Q: The target is a DUF4286 domain-containing protein from Flammeovirga: MIIYNISFHVDDEVLSTWKEWMKTYFIPEVTNTKCFKSHKLMKLLSEKAEATGSNFALMLDVESLSNADRFMRQHEQSLHIQLKQKFGEKVSQFRSVLREETI

The starting binder is a nanobody, numbered sequentially along its chain: EVQLQASGGGLVQAGGSLRLSCAASRSISSLFYVGWYRQAPGKQRELVASIFSDGLTYYPDSVKGRFAISRDNAENTVYLQMNSLKPEDTAVYYCNTDTFSLEEFWGQGTQVTVSS

A: All structures and binding effects here are predictions from computed interfaces, not measurements.

Q: If the S50K variant of the binder were made, would it lose grip on the target?

A: No, its predicted grip stays about the same. In CDR2, the binder's Ser50 hydrogen-bonds to the target's Asp69, and lysine turns that into a salt bridge. Losses elsewhere may cancel the gain: binder Tyr33 and Tyr37 give up hydrogen bonds to target Asp69 and Arg73, and binder Phe32 leaves target Met72. The starting design remains the reference, the design each step builds on until another beats it.

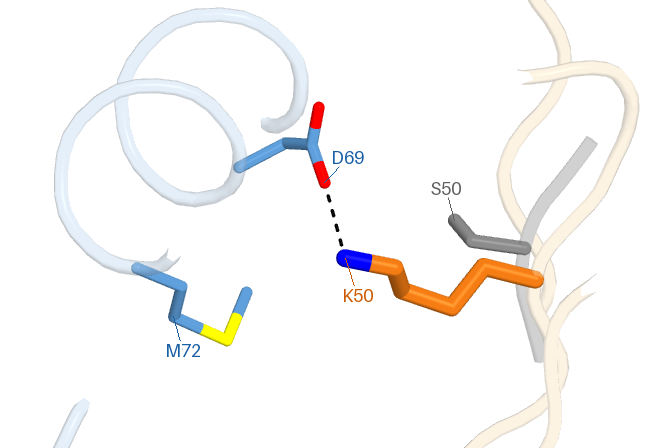
S50K beside target Asp69 and Met72, with the old side chain gray, the new one orange and target residues blue. These views use one predicted model apiece and draw its polar contacts as dashes; only those that persist from model to model count as bonds in the text.

Q: Is binding enhanced by F100A?

A: No, it is predicted to be greatly diminished. The binder's Phe100, in CDR3, pairs backbone to backbone with target Arg95, while the alanine variant has no reliable placement. Alanine has the same backbone groups, so the ring may help hold the loop where that hydrogen bond can form.

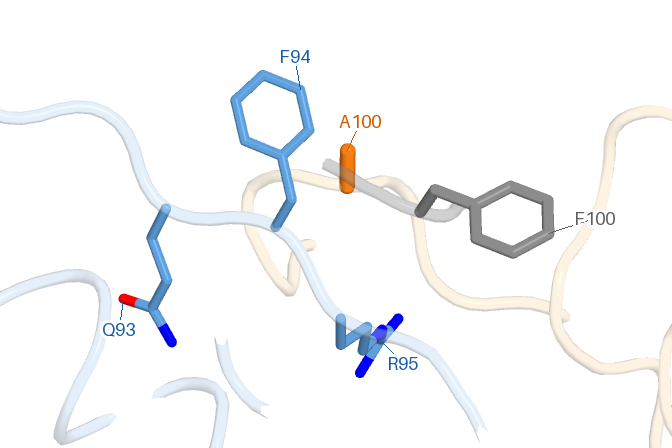
F100A laid onto the reference pose, near target Gln93, Phe94 and Arg95.

Q: In which direction does Y33T shift affinity?

A: Neither; predicted affinity is about unchanged. In CDR1, binder Tyr33 hydrogen-bonds to target Asp69 and rests against it and Met72. Threonine keeps only Met72. Binder Leu47 moves from target Asp69 to Arg73, while binder Phe52 and Tyr58 lose touch with target Met72 and Leu65, respectively. Tyr33's hydrogen bond seems dispensable, but the mutation is not kept.

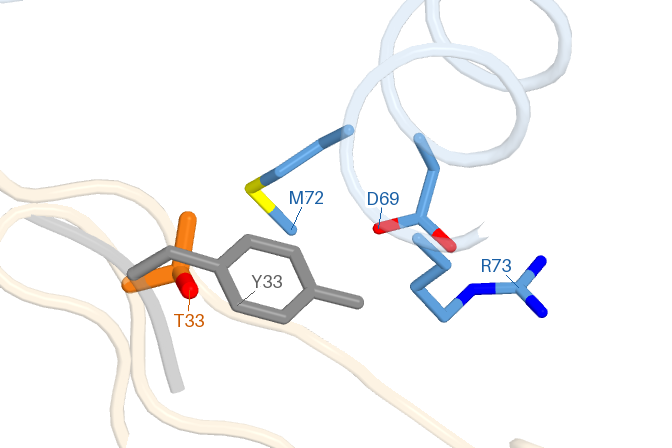
Y33T with target Asp69, Met72 and Arg73.

Q: Would the Y58R variant lose grip?

A: Yes, its grip is expected to loosen. The binder's Tyr58, in CDR2, lies against target Leu65 and Ser66. With arginine the complex is uncertain, but a flexible, charged side chain is plausibly a poorer partner for leucine.

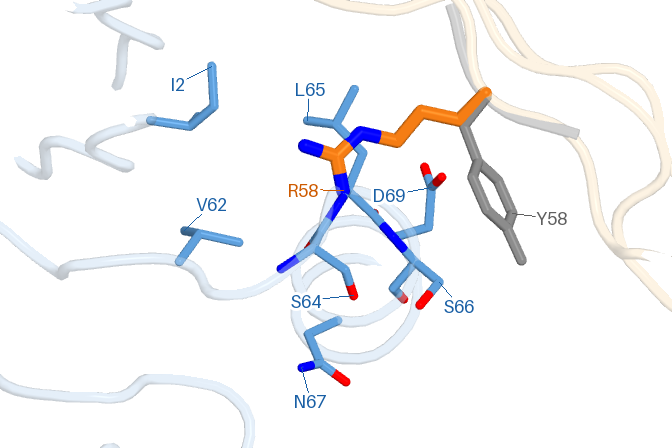
Y58R laid onto the reference pose, with nearby target residues including Leu65, Ser66 and Asp69.

Q: Does T57Y/F100D enhance binding?

A: No, computed binding falls sharply. In the reference, binder Thr57 only grazes target Leu65, and binder Phe100 makes its backbone bond to target Arg95. No dependable pose emerges for the variant. Losing the ring fits the F100A result, though the two mutations cannot be separated here.

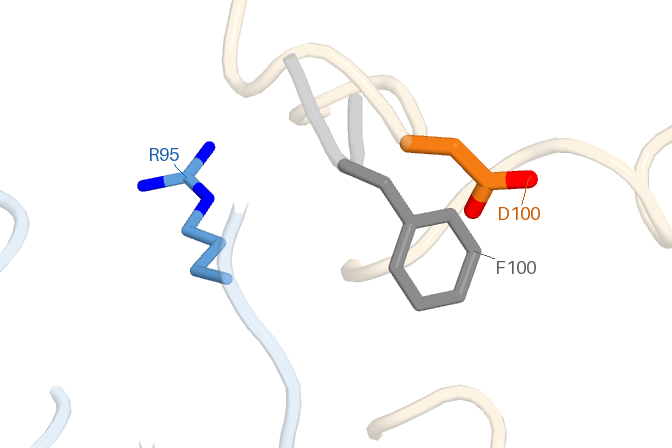
F100D laid onto the reference pose, beside target Arg95.

Q: Predict the direction in which E104D shifts affinity.

A: Downward; predicted affinity drops. The binder's Glu104, in CDR3, forms a salt bridge with target Arg73. Aspartate keeps the charge but is one methylene shorter, so reach may matter, although its own contacts are uncertain.

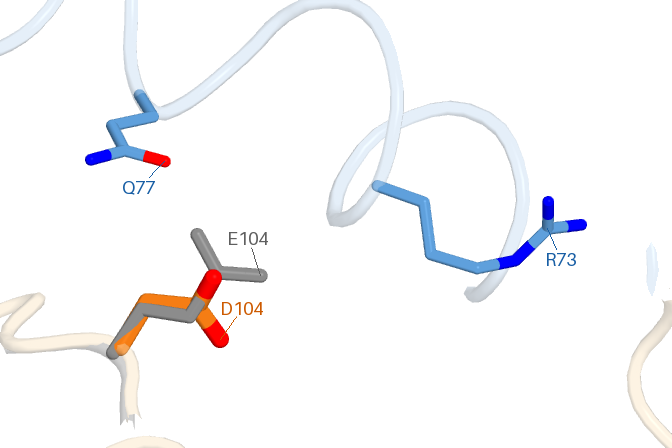
E104D with target Arg73 and Gln77.

Q: If S101G were made, would the binder lose grip?

A: Yes, its modelled grip loosens greatly, with no trustworthy pose. Binder Ser101 only brushes target His80, Gln93 and Phe94, so contacts do not explain the loss. Glycine may make CDR3 too flexible.

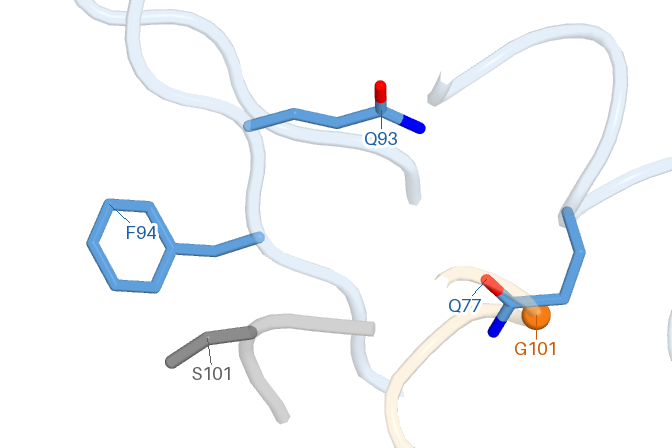
S101G laid onto the reference pose, near target Gln77, Gln93 and Phe94.

Q: Is binding enhanced by T99I?

A: No, it is predicted to be much weaker. The binder's Thr99 hydrogen-bonds through its backbone to target Arg95, and the isoleucine variant cannot be placed with confidence. A larger side chain lacking the hydroxyl may disturb the loop's shape.

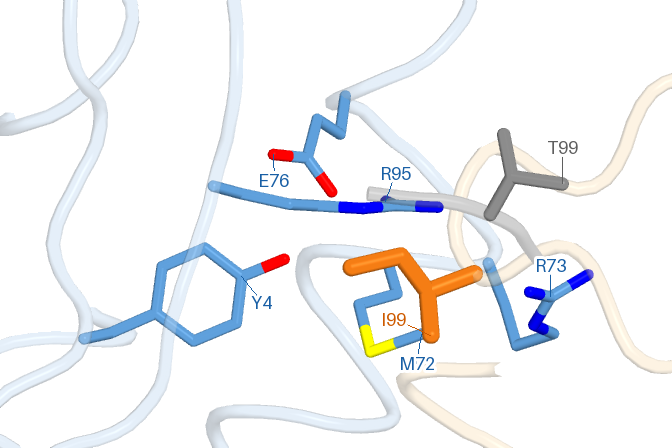
T99I laid onto the reference pose, near target Tyr4, Met72, Arg73, Glu76 and Arg95.

Q: Which way does L102A move affinity?

A: Upward; predicted affinity rises a great deal, and this becomes the reference. Binder Leu102 contacts target Glu76, His80, Gln93, Phe94 and Arg95, and its backbone hydrogen-bonds to Gln77. Alanine keeps all but Gln93 and Phe94. Binder Glu104 now rests against target Gln77, while binder Asp98 and Thr99 let go of target Arg95, losing a salt bridge and a hydrogen bond. These contacts hardly explain so large a gain; perhaps leucine crowds the site and alanine lets the loop settle.

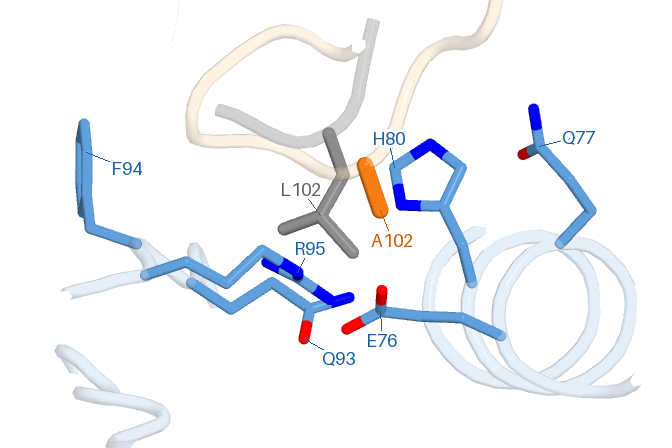
L102A among target Glu76, Gln77, His80, Gln93, Phe94 and Arg95.

Q: With L102A carried forward, would Y58V loosen the grip?

A: Yes, the predicted grip loosens greatly. The binder gives up the ring that covers target Leu65 and Ser66, and its position becomes uncertain. Valine may be too short to replace tyrosine in these surroundings.

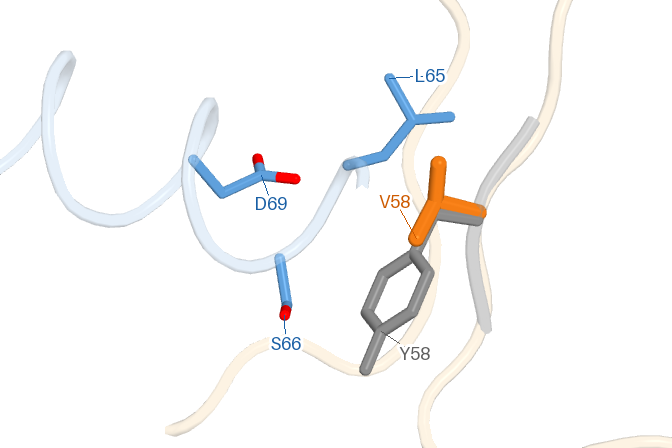
Y58V laid onto the reference pose, near target Leu65, Ser66 and Asp69.

Q: Is binding enhanced by S50G/Y58V?

A: Yes, predicted binding is enhanced, and both mutations join the reference. Binder Gly50 gives up serine's hydrogen bond to target Asp69, and binder Val58 sits against target Leu65 alone. The binder's framework Tyr37 now touches and hydrogen-bonds to Asp69, and its Asn96 gains a hydrogen bond to target Arg73. Since Y58V alone fares badly, glycine is what makes valine workable, perhaps by letting this face settle closer to the target helix. What S50G does alone is unknown.

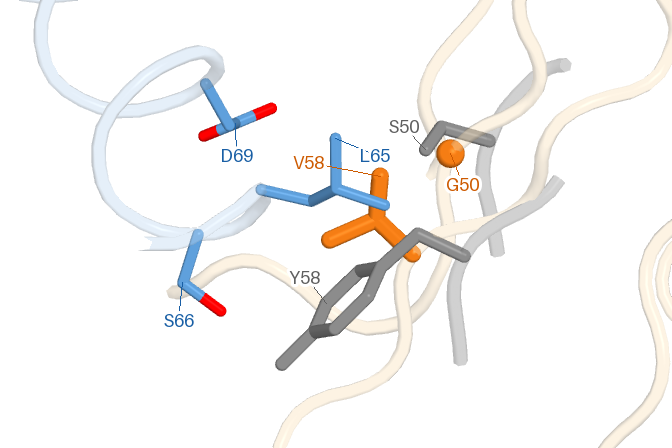
S50G/Y58V with target Leu65, Ser66 and Asp69.

Q: In which direction does V58E shift affinity?

A: Steeply downward, by prediction. The binder's Glu58 still touches target Leu65 and also reaches Ser66, but touching is not the same as suiting. A carboxylate probably pays for shedding water against leucine, and may be repelled by the target's nearby Asp69.

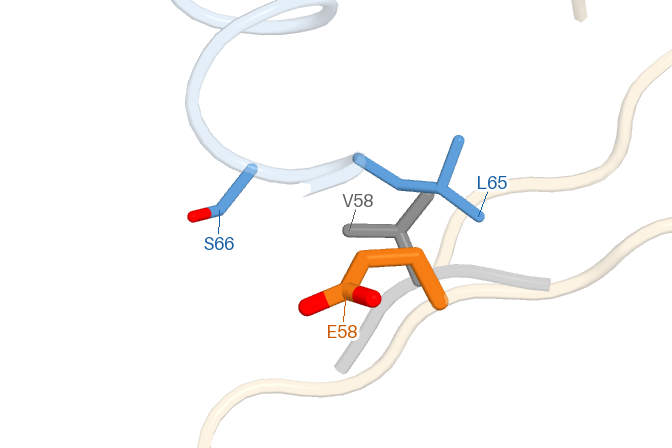
V58E beside target Leu65 and Ser66.

Q: Would the F52Y/T57R variant lose grip?

A: Yes, its computed grip is far looser. In CDR2, binder Tyr52 lies on target Met72 and Val97 as phenylalanine does, and binder Arg57, like threonine, only skims target Leu65. Elsewhere, binder Tyr33, Asn96 and Asp98 lose packing against target Asp69, Arg73 and Met72, respectively. A hydroxyl in a hydrophobic patch could be responsible, as could the added charge.

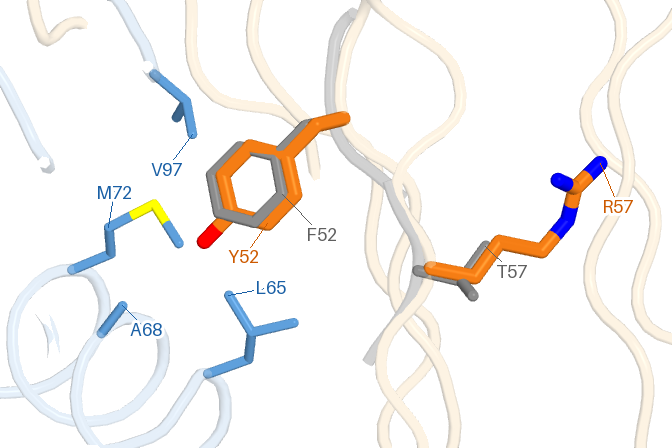
F52Y/T57R with target Leu65, Ala68, Met72 and Val97.

Q: Does D98V/S101T enhance binding?

A: No, modelled binding is greatly diminished, and the binder sits differently. In the reference, binder Asp98 touches target Met72 and forms a salt bridge with Arg73, while the backbone of binder Ser101 hydrogen-bonds to target His80. Afterward, Val98 merely grazes target Leu65 and Arg99, and Thr101 has no consistent partner. Losing a polar link to Arg73 may unseat CDR3, but either mutation could contribute.

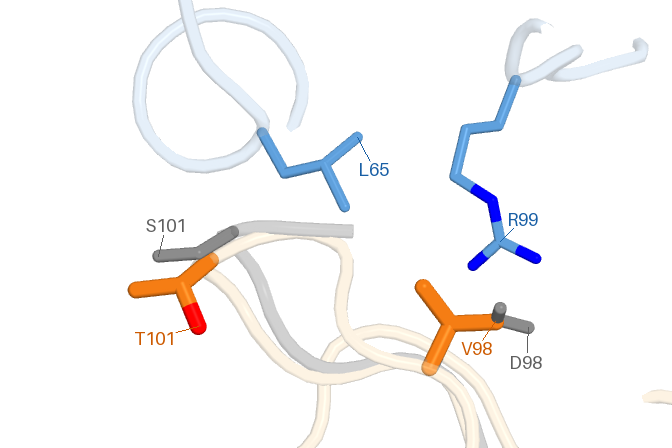
D98V/S101T near target Leu65 and Arg99, with the reference binder laid onto the new pose.

Q: Predict how F100G shifts affinity.

A: Downward; affinity is expected to drop sharply. In the current reference, binder Phe100 leans on target Phe94 as well as pairing with the Arg95 backbone. Glycine yields no convincing pose, plausibly because it both removes the ring and frees the loop.

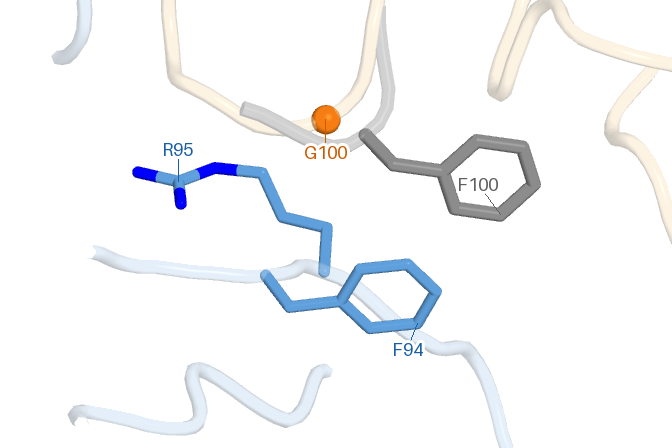
F100G laid onto the reference pose, beside target Phe94 and Arg95.

Q: If F100N were made, would the grip loosen?

A: Yes, it is predicted to loosen greatly. Binder Asn100 keeps the contact with target Phe94 and the pairing with Arg95, even adding a hydrogen bond to that residue's backbone. Yet binder Asn96, Asp98 and Ala102 lose packing against target Arg73, Met72 and Glu76, respectively. An extra polar bond apparently cannot replace the ring's support of the loop.

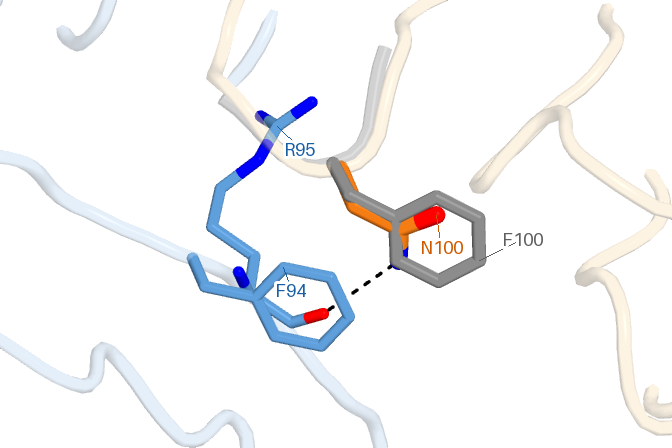
F100N with target Phe94 and Arg95.

Q: Is binding enhanced by D98T/F100Y?

A: No, predicted binding is essentially unaltered, so the reference stands. Binder Thr98 stays against target Met72 and replaces the Arg73 salt bridge with a hydrogen bond. Binder Tyr100 keeps phenylalanine's contacts with target Phe94 and Arg95 and adds a backbone hydrogen bond to the latter. A polar partner for Arg73 and an aromatic ring seem sufficient, though the mutations could be offsetting each other.

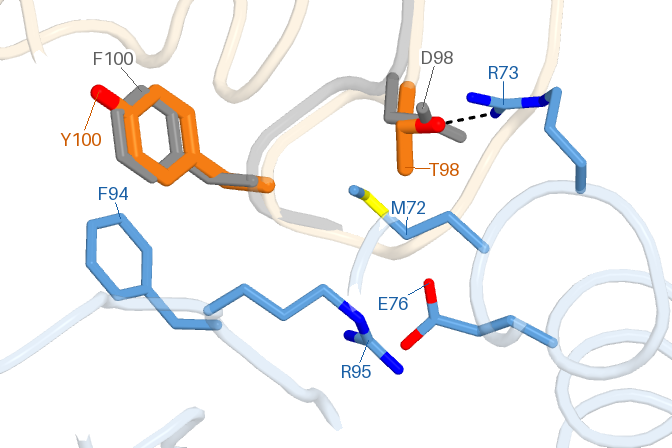
D98T/F100Y with target Met72, Arg73, Glu76, Phe94 and Arg95.

Q: Which way does D54V shift affinity?

A: Upward; predicted affinity rises, and the mutation is kept. In CDR2, binder Asp54 has no lasting contact with the target, whereas valine lightly touches target Val97. Binder Asn96 loses its packing against target Arg73 but keeps the hydrogen bond. So faint a new contact explains little; removing a charge beside a hydrophobic patch may matter more.

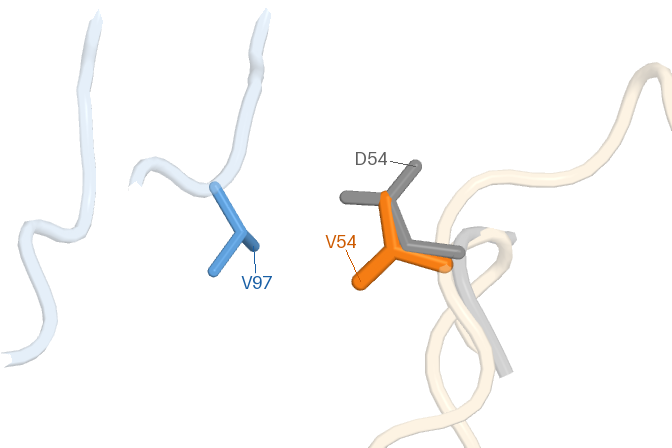
D54V beside target Val97.

Q: Which design is best overall?

A: The one carrying S50G/D54V/Y58V/L102A, which has a confidently modelled interface and is predicted to bind far better than the start: EVQLQASGGGLVQAGGSLRLSCAASRSISSLFYVGWYRQAPGKQRELVAGIFSVGLTVYPDSVKGRFAISRDNAENTVYLQMNSLKPEDTAVYYCNTDTFSAEEFWGQGTQVTVSS

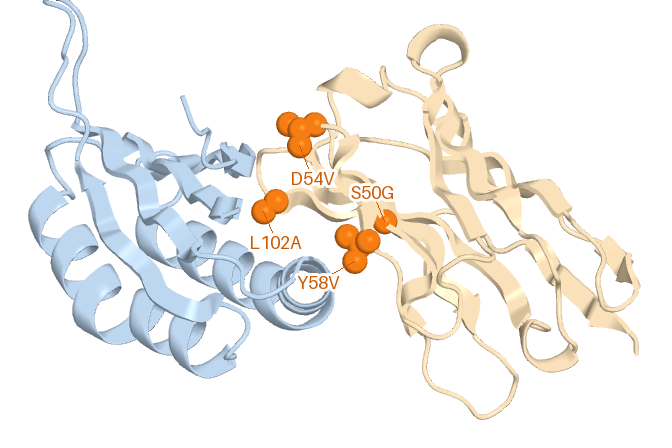
The whole final complex, with the target pale blue, the binder pale orange and the side chains changed by S50G/D54V/Y58V/L102A as orange spheres.

Q: What does this target want from a binder?

A: The predictions favor hydrophobic cover for target Leu65, Met72 and Val97, supplied by binder Phe32, Phe52, Leu56 and Val58, with valine preferred to aspartate at the edge, at position 54. They also favor polar partners for the target's charged helix residues: binder Tyr33 and Tyr37 for Asp69, and binder Tyr37, Asn96, Asp98 and a full-length Glu104 for Arg73. In CDR3, they favor an aromatic residue at 100, its backbone paired with target Arg95, and a small alanine at 102.

They disfavor charge at binder position 58, small or nonaromatic polar residues at 100, isoleucine at 99, glycine at 101, and the pairs F52Y/T57R and D98V/S101T. Neighboring positions need to be judged together, since valine at 58 is favored only alongside glycine at 50.